The target was a bacterial molybdenum cofactor carrier.

Target sequence: MTNLEKIVSGGQTGVDRAALDAAMARNFPVGGWCPEGRLAEDGIIPDRYPLQELSGAGYRQRTRQNVRDSDATLIIYYDTLSGGTEQTLALCLKEHKPYLLIDAEAIDTRKTVEKLLRFLGQGSIKVLNVAGPRGSAGDWAYSYTHTVIDKLLDRVING

Starting minibinder sequence: MRKLSKSELLKKSSNKELVDILLDYAKRSGQTEAAAKLAKGKGSTNEVRVAIAIAYAGSILFKIKENPKESGVSEENIKRMEALVEELENL

The predicted pose of the binder on its target:
């Protein structure tokens, strides 16, 4: 049983974008903070993503705000934690926020959904932040994350 | 009285053996980054290094479980590792 109500991210390509896309496809509430100017790897984040710009902020500051404004963070990486993903972990620890680290190379999407459901059931987690590498890290960043969030929300909505 | 930290749990003597077996498997199987990060974090008091080490311990265990008979790790130790990783993830 989970109390999940909203998925948030920074709107970056890859993991961030996939989480928003999967949730929006299911009409599940989304949000999050993005950098001033709606900046992402692929240019300007399209207006259809209901993200708020964090004034005067770049990628790190909006990541911190998303950690602060969520109840927990799902961090997805592949094989190796990158500097940005490691920074997200450090922010979760500094802000005393629960997190779940998932190695997409080692753990398939089905098992990840089961781990995520258990994680969400351990507390009052209503807002989940999703973080990980940008799309240029590889095709996995979008596809793995989209599948995980889609399957998770199928279980949340139909459970 | 006091809950063990993730760092303290990794250092506990009964768990140190399991962590060393995970580290050995990572080295033997060519998981160079996992081995390096687990080694760095298993003796550390740095929260980030410890959290990363725990994540890699889980990943290494997952790969062991994909081919348990070929891993050279006993079924008993795999169960103990599962329990350890679960406890670490829930602290």
């Amino acid at each position: 049983m989970t109390n999940l109500e909203k998925i948030v991210s920074g709107g970056q390509t890859g993991v961030d974008r996939a989480a928003l896309d999967a949730a929006m496809a299911r009409n599940f509430p989304v949000g999050g903070w993005c950098p001033e100017g709606r900046l992402a790897e692929d240019g300007i984040i399209p207006d259809r993503y209901p993200l708020q710009e964090l004034s005067g902020a770049g990628y790190r500051q909006r990541t911190r705000q998303n950690v602060r404004d969520s109840d927990a963070t799902l961090i997805i990486y592949y094989d190796t934690l990158s500097g940005g993903t490691e920074q997200t972990l450090a922010l979760c620890l500094k802000e005393h926020k629960p997190y779940l680290l998932i190695d997409a190379e080692a753990i398939d999407t089905r098992k990840t959904v089961e781990k995520l459901l258990r994680f969400l059931g351990q507390g009052s987690i209503k807002v989940l932040n999703v973080a990980g590498p940008r799309g240029s890290a590889g095709d996995w960043a979008y596809s793995y994350t989209h599948t995980v969030i889609d399957k998770l929300l199928d279980r949340v909505i139909n459970g | 009285m006091r809950k063990l930290s993730k760092s303290e749990l990794l250092k506990k003597s009964s768990n140190k053996e399991l962590v060393d077996i995970l580290l050995d498997y990572a080295k033997r199987s060519g998981q160079t980054e996992a081995a390096a990060k687990l080694a760095k974090g298993k003796g550390s008091t740095n929260e980030v290094r410890v959290a990363i080490a725990i994540a890699y311990a889980g990943s290494i265990l997952f790969k062991i479980k994909e081919n348990p008979k070929e891993s050279g790790v006993s079924e008993e130790n795999i169960k103990r590792m599962e329990a350890l990783v679960e406890e670490l993830e829930n602290l």

All structures and changes in binding described here came from computation, and none was measured.

## Design 1: V48L

V48L improved predicted binding over the starting design. In binder helix 4, Val48 had rested against the target's Glu86, Ala90 and Leu93. Leucine kept the last two and exchanged Glu86 for Leu89, so the longer side chain probably suited this nonpolar face of a target helix better. A salt bridge also formed between the binder's own Glu86 and target Arg118. The mutation was carried forward.

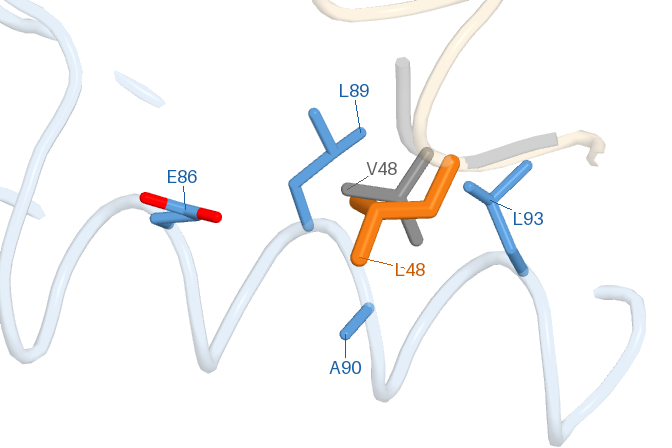
V48L beside target Glu86, Leu89, Ala90 and Leu93, with the old side chain in gray, the new one in orange and target residues in blue. The close-ups each come from a single predicted structure, whose polar contacts are dashed; the text follows the consensus of the predictions, so the two can differ.

## Design 2: A34Q

With A34Q, computed binding went down sharply. Ala34, in binder helix 3, had made no stable contact with the target, and the variant could not be placed reliably, so the contacts offered no explanation. Design 1 remained the best design so far.

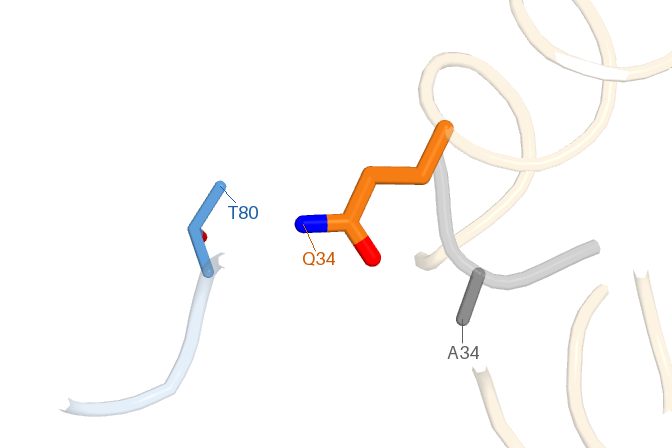
A34Q near target Thr80, with the variant superimposed on the earlier design's pose.

## Design 3: A51V

Predicted affinity was higher after A51V. Ala51, in binder helix 4, had touched only Leu89 of the target, whereas valine also reached Leu93 and Tyr99. Its two extra methyl groups presumably covered more of this hydrophobic patch. The gain came despite the loss of the salt bridge from binder Glu86 to target Arg118, and Val51 was retained.

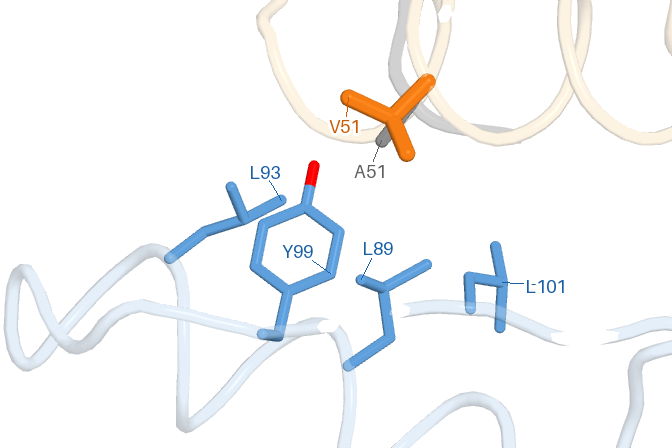
A51V with target Leu89, Leu93, Tyr99 and Leu101.

## Design 4: I52V+Y56M

The helix 4 pair I52V+Y56M made predicted binding stronger. Binder Val52 lay against target Glu86, as isoleucine had. Binder Tyr56 had contacted target Thr80 and hydrogen-bonded to the Leu81 backbone; the flexible, nonpolar methionine gave up that bond and nestled against both residues.

Elsewhere, binder Lys37 gained a salt bridge to target Glu86 and binder Ser59 a hydrogen bond to the target's Asp79 backbone, while binder Glu89 lost its bridge to target Lys115. Neither mutation could be credited alone, and both were kept.

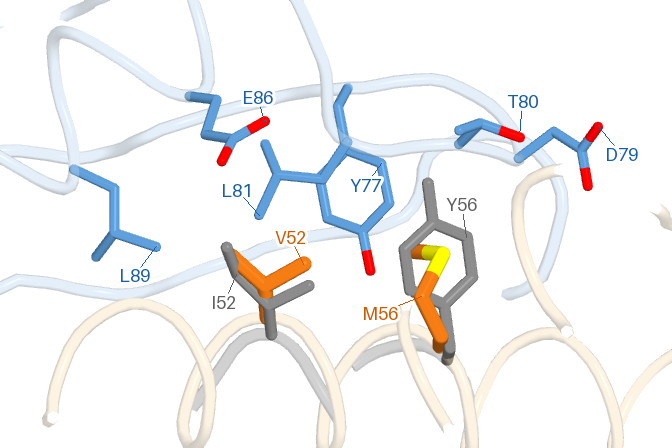
I52V+Y56M among target Tyr77, Asp79, Thr80, Leu81, Glu86 and Leu89.

## Design 5: K37Q+V52D+K63A

K37Q+V52D+K63A greatly reduced predicted binding, and no dependable model of the complex emerged. Binder Lys37 had paired with target Glu86, and binder Lys63 with target Asp79 and Glu105. The mutations removed both positive charges and put a carboxylate where Val52 had met target Glu86. A poorer charge match with this acidic surface was a plausible cause, although the three effects could not be separated. None was kept.

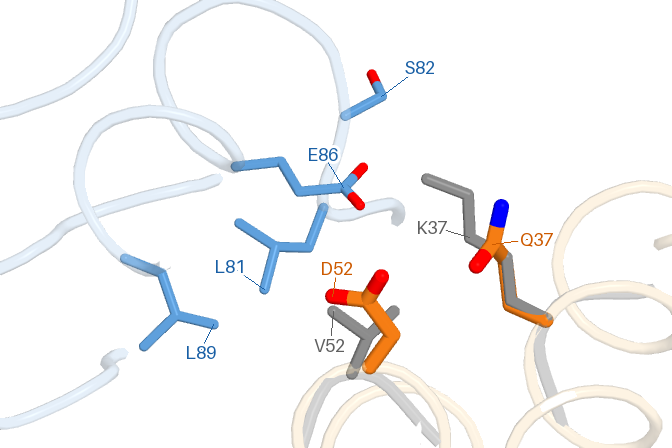
V52D and K37Q near target Leu81, Ser82, Glu86 and Leu89, with the variant overlaid on the earlier design's pose.

## Design 6: K37E

K37E left predicted binding much weaker than that of design 4. The salt bridge from helix 3 to target Glu86 disappeared, and the new glutamate found no lasting partner. The binder shifted, separating its Val52, Met56 and Lys63 from target Glu86, Leu81 and Asp79, respectively. Repulsion between the two glutamates may have driven this movement, and the mutation was discarded.

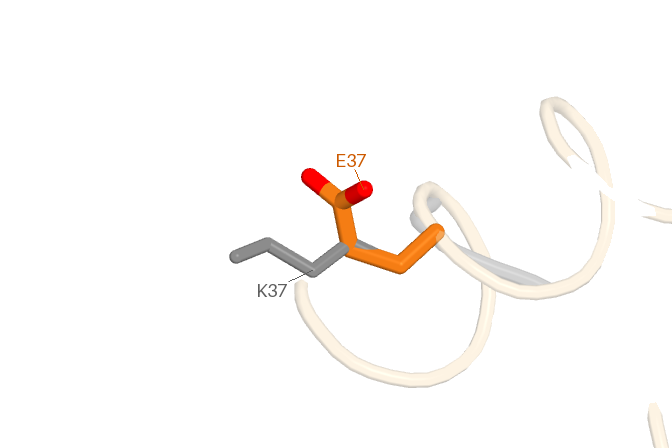
K37E with the old binder overlaid on the new pose and no target residue near enough to draw.

## Design 7: V51K+K63R

Computed binding fell steeply with V51K+K63R. Binder Val51 had contacted target Leu89 and Tyr99, but in the shifted complex lysine touched only Leu93. Binder Arg63 kept the bridges to target Asp79 and Glu105 and added one to Asp103. The binder gained contacts through Ala55, Ser59 and Glu89 and lost others through Glu33, Lys37 and Glu47.

The cost of placing a charge on a hydrophobic patch may have outweighed the new salt bridges, though neither mutation was tested alone. Both were dropped.

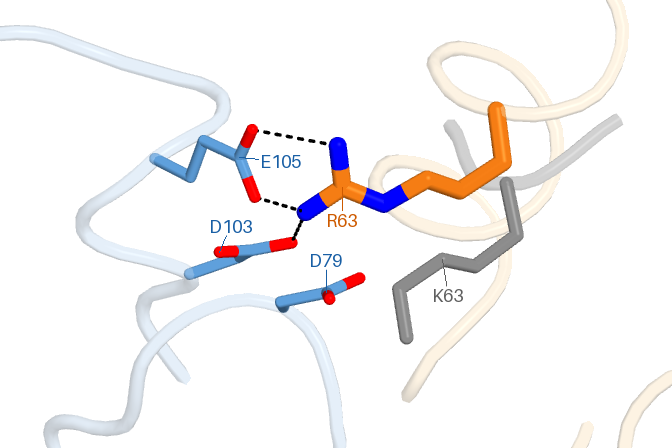
K63R with target Asp79, Asp103 and Glu105, the old binder superimposed on the new pose.

## Design 8: F62V+K63H

F62V+K63H gave a far lower predicted affinity. Binder Phe62 had lain against Glu105 and Ala106 in a target loop, while Lys63 bridged to target Asp79 and Glu105. Neither replacement held a persistent contact, and the binder adopted a different pose. Valine is smaller than phenylalanine and histidine is mostly uncharged, so the pair probably weakened an anchor on helix 4. Design 4 stayed in place.

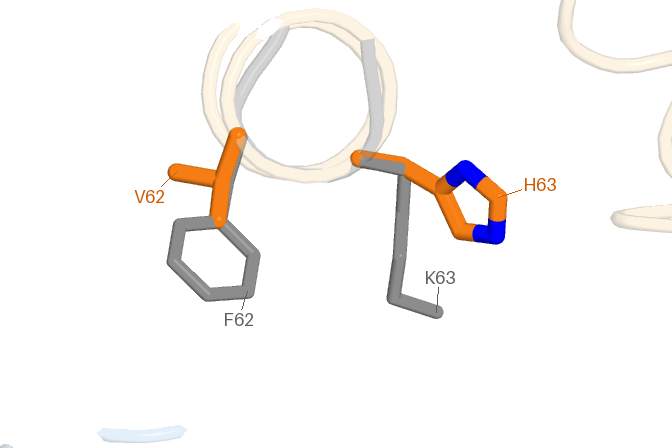
F62V+K63H with the old binder placed on the new pose and no target residue within drawing range.

## Design 9: F62W+K63N

Predicted binding was greatly reduced by F62W+K63N. The binder again sat differently, with Trp62 against target Phe119 and Gln122 and Asn63 hydrogen-bonded to target Lys115. These contacts replaced those with the target's Asp79, Glu105 and Ala106. An aromatic ring at position 62 thus seemed insufficient to hold the original arrangement, whether because tryptophan was too bulky or because the neighbouring charge was gone. The pair was not retained.

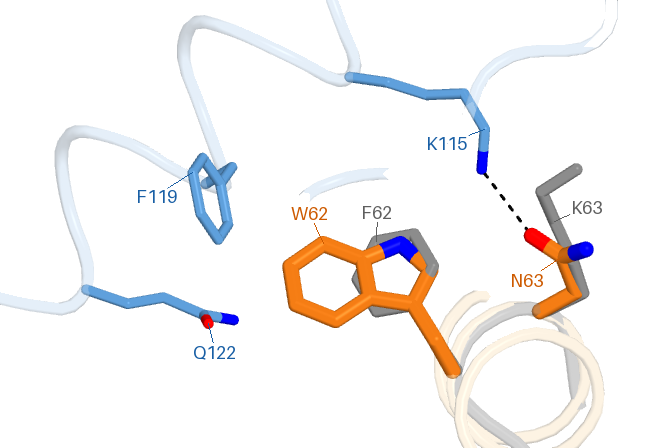
F62W+K63N beside target Lys115, Phe119 and Gln122, with the old binder overlaid on the new pose.

## Design 10: S13G+A34Q+M56Q

Computed binding went up with S13G+A34Q+M56Q, and this became the best design so far. Position 13, in binder helix 2, had no stable target contact before or after. Binder Gln34 formed hydrogen bonds to target Asp79 and Thr80, where alanine had made none. Binder Gln56 kept methionine's contact with target Thr80 and traded packing against Leu81 for hydrogen bonds to the backbone of Asp79 and Leu81.

Amides can both donate and accept hydrogen bonds, which probably suited this target loop. A34Q alone had been strongly unfavorable in design 2, so its effect apparently depended on the surrounding sequence, and the gain could not be assigned to one mutation.

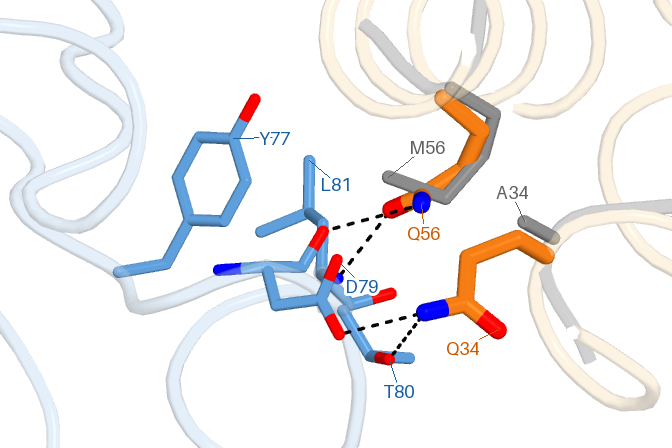
M56Q and A34Q with target Tyr77, Asp79, Thr80 and Leu81.

## Design 11: V52I+Q56L+F62V

Relative to design 10, V52I+Q56L+F62V made predicted binding much weaker. Binder Ile52 added target Leu81 to its Glu86 contact, but Leu56, though still against target Thr80, could not form glutamine's hydrogen bonds. Binder Val62 touched target Ala106 without reaching Glu105. Binder Ser59 also lost its bond to the target's Asp79 backbone, although it and Gln34 gained packing contacts. The extra packing seemingly did not offset the lost hydrogen bonds and aromatic ring, and all three mutations were set aside.

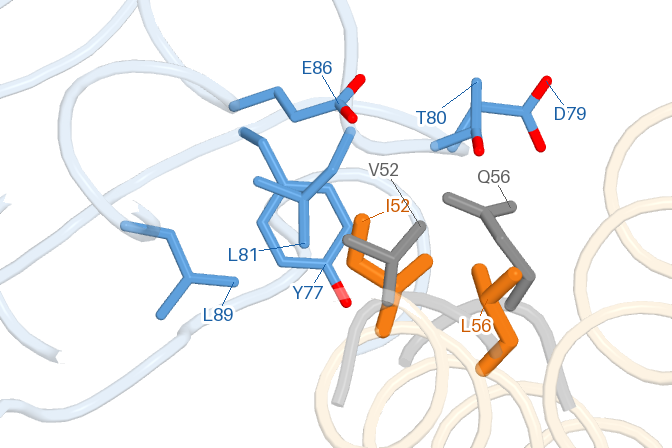
Q56L and V52I among target Tyr77, Asp79, Thr80, Leu81, Glu86 and Leu89.

## Design 12: L48V+V52L+E89L

L48V+V52L+E89L lowered predicted affinity. Shortening binder residue 48 cost its contact with target Leu89, while binder Leu52 reached target Leu81 and Leu89 as well as Glu86. In binder helix 5, Glu89 had only grazed target Lys115, and leucine there made no consistent contact. Binder Ser59 gained packing with target Asp79, but Gln56 lost its own with target Thr80. The result agreed with the preference for Leu48 in design 1 without isolating it, and the combination was dropped.

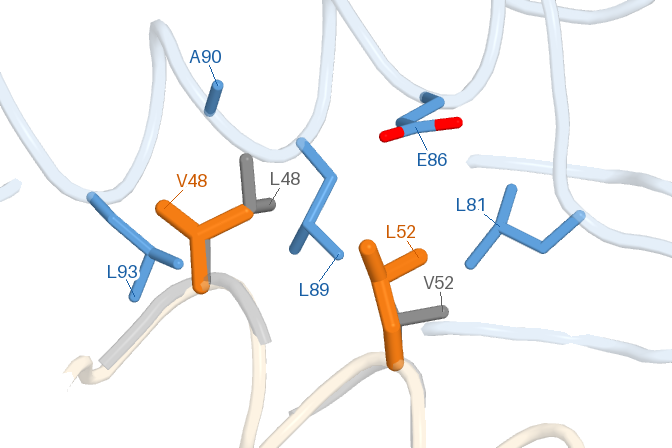
L48V and V52L with target Leu81, Glu86, Leu89, Ala90 and Leu93.

## Design 13: L48R

After L48R, computed binding went down markedly. Arginine stayed against target Ala90 and Leu93 and formed a salt bridge with target Glu86, but lost leucine's contact with Leu89. Binder Lys37 also lost its hydrogen bond to the target's Leu81 backbone. Nonpolar coverage appeared to matter more here than an added ion pair, and Leu48 was kept.

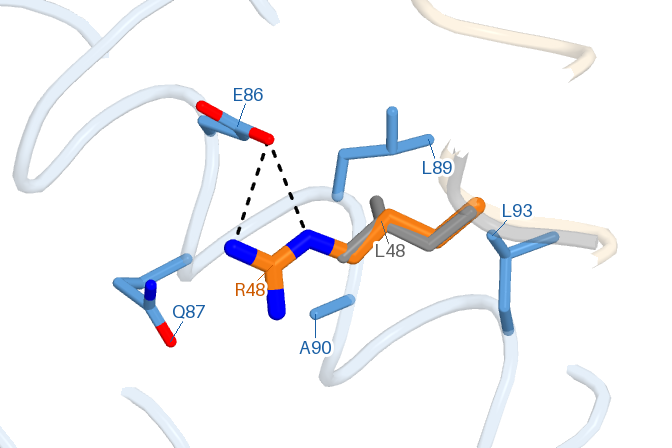
L48R beside target Glu86, Gln87, Leu89, Ala90 and Leu93.

## Design 14: K37S

Predicted binding was essentially unchanged by K37S. Binder Lys37 had touched target Thr80 and Ser82, hydrogen-bonded to the Leu81 backbone and paired with Glu86, and serine kept none of these interactions. Their net worth was apparently small, perhaps because ordering and desolvating a lysine carries a cost. This suggested that design 6 had suffered more from the added negative charge than from the missing lysine. Design 10 remained the best design so far.

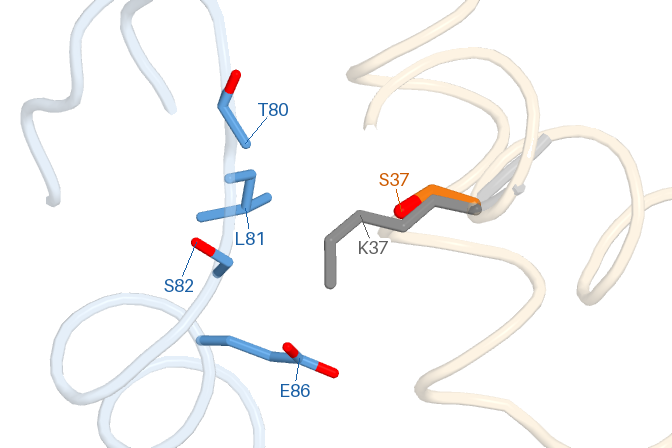
K37S with target Thr80, Leu81, Ser82 and Glu86.

## Design 15: K37V

K37V reduced predicted binding and was not adopted. Like serine, valine had no lasting target contact, but here binder Val52 also lost its packing with target Glu86, and binder Gln56 with target Thr80. New salt bridges joined binder Arg49 and Glu89 to target Glu86 and Lys115, respectively. Since serine had been tolerated, the β-branched valine may have disturbed helix 3 or its neighbours.

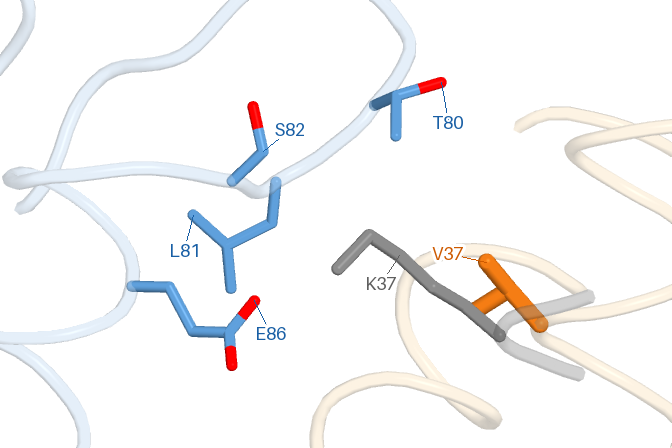
K37V near target Thr80, Leu81, Ser82 and Glu86.

## Design 16: E33L

With E33L, predicted affinity was far lower. Glu33, in binder helix 3, had leaned on target Thr80, whereas leucine made no stable contact. The binder shifted, bringing its Lys6 to target Asp79 and Asp103, while Gln34 lost its bond to target Asp79 and Lys37 its links to target Leu81 and Glu86. Glutamate may have helped to orient helix 3, although its one contact did not explain so large an effect. The mutation was discarded.

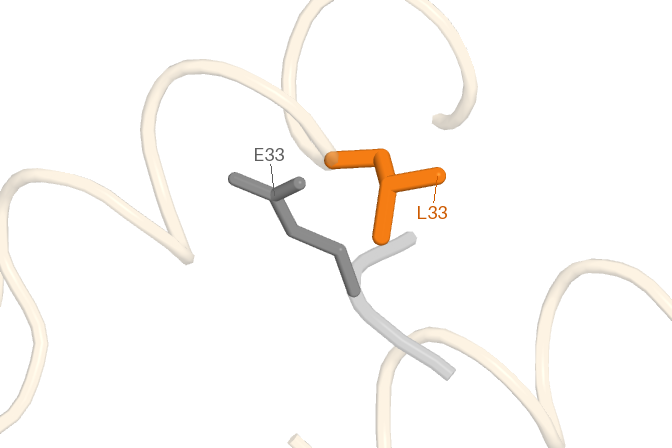
E33L with the old binder superimposed on the new pose and no target residue close enough to show.

## The final design and the target's preferences

Design 10 was the best overall, with much stronger predicted binding than the start and a confidently modelled interface. It carried S13G+A34Q+V48L+A51V+I52V+Y56Q.

Final sequence: MRKLSKSELLKKGSNKELVDILLDYAKRSGQTEQAAKLAKGKGSTNELRVVVAIAQAGSILFKIKENPKESGVSEENIKRMEALVEELENL

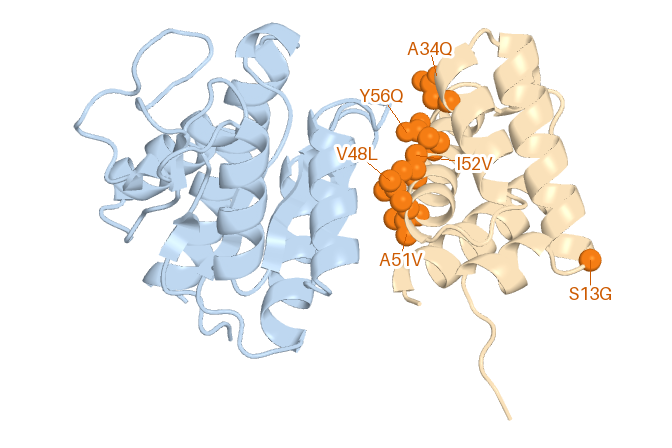
The whole final complex, with the target in pale blue, the binder in pale orange and side chains that differ from the start as orange spheres.

The predictions favored a binder that matched three parts of the target. On the hydrophobic patch of target Leu89, Ala90, Leu93 and Tyr99, they preferred nonpolar Leu48 and Val51, each supported by a single mutation, with Val52 alongside. At the target loop from Asp79 to Ser82, they favored polar binder residues: Glu33 and the hydrogen-bonding Gln34, Gln56 and Ser59. The glutamines had helped only as part of a combination, and Ser59 was never varied. Around target Asp79, Glu105 and Ala106, they preferred aromatic Phe62 together with positively charged Lys63.

The predictions disfavored designs with charged residues at binder positions 48, 51 or 52, leucine at 33, or replacements for the Phe62 and Lys63 pair, though much of this evidence came from combined mutations. Binder position 37, facing target Glu86, accepted lysine or serine, while valine and especially glutamate there weakened predicted binding.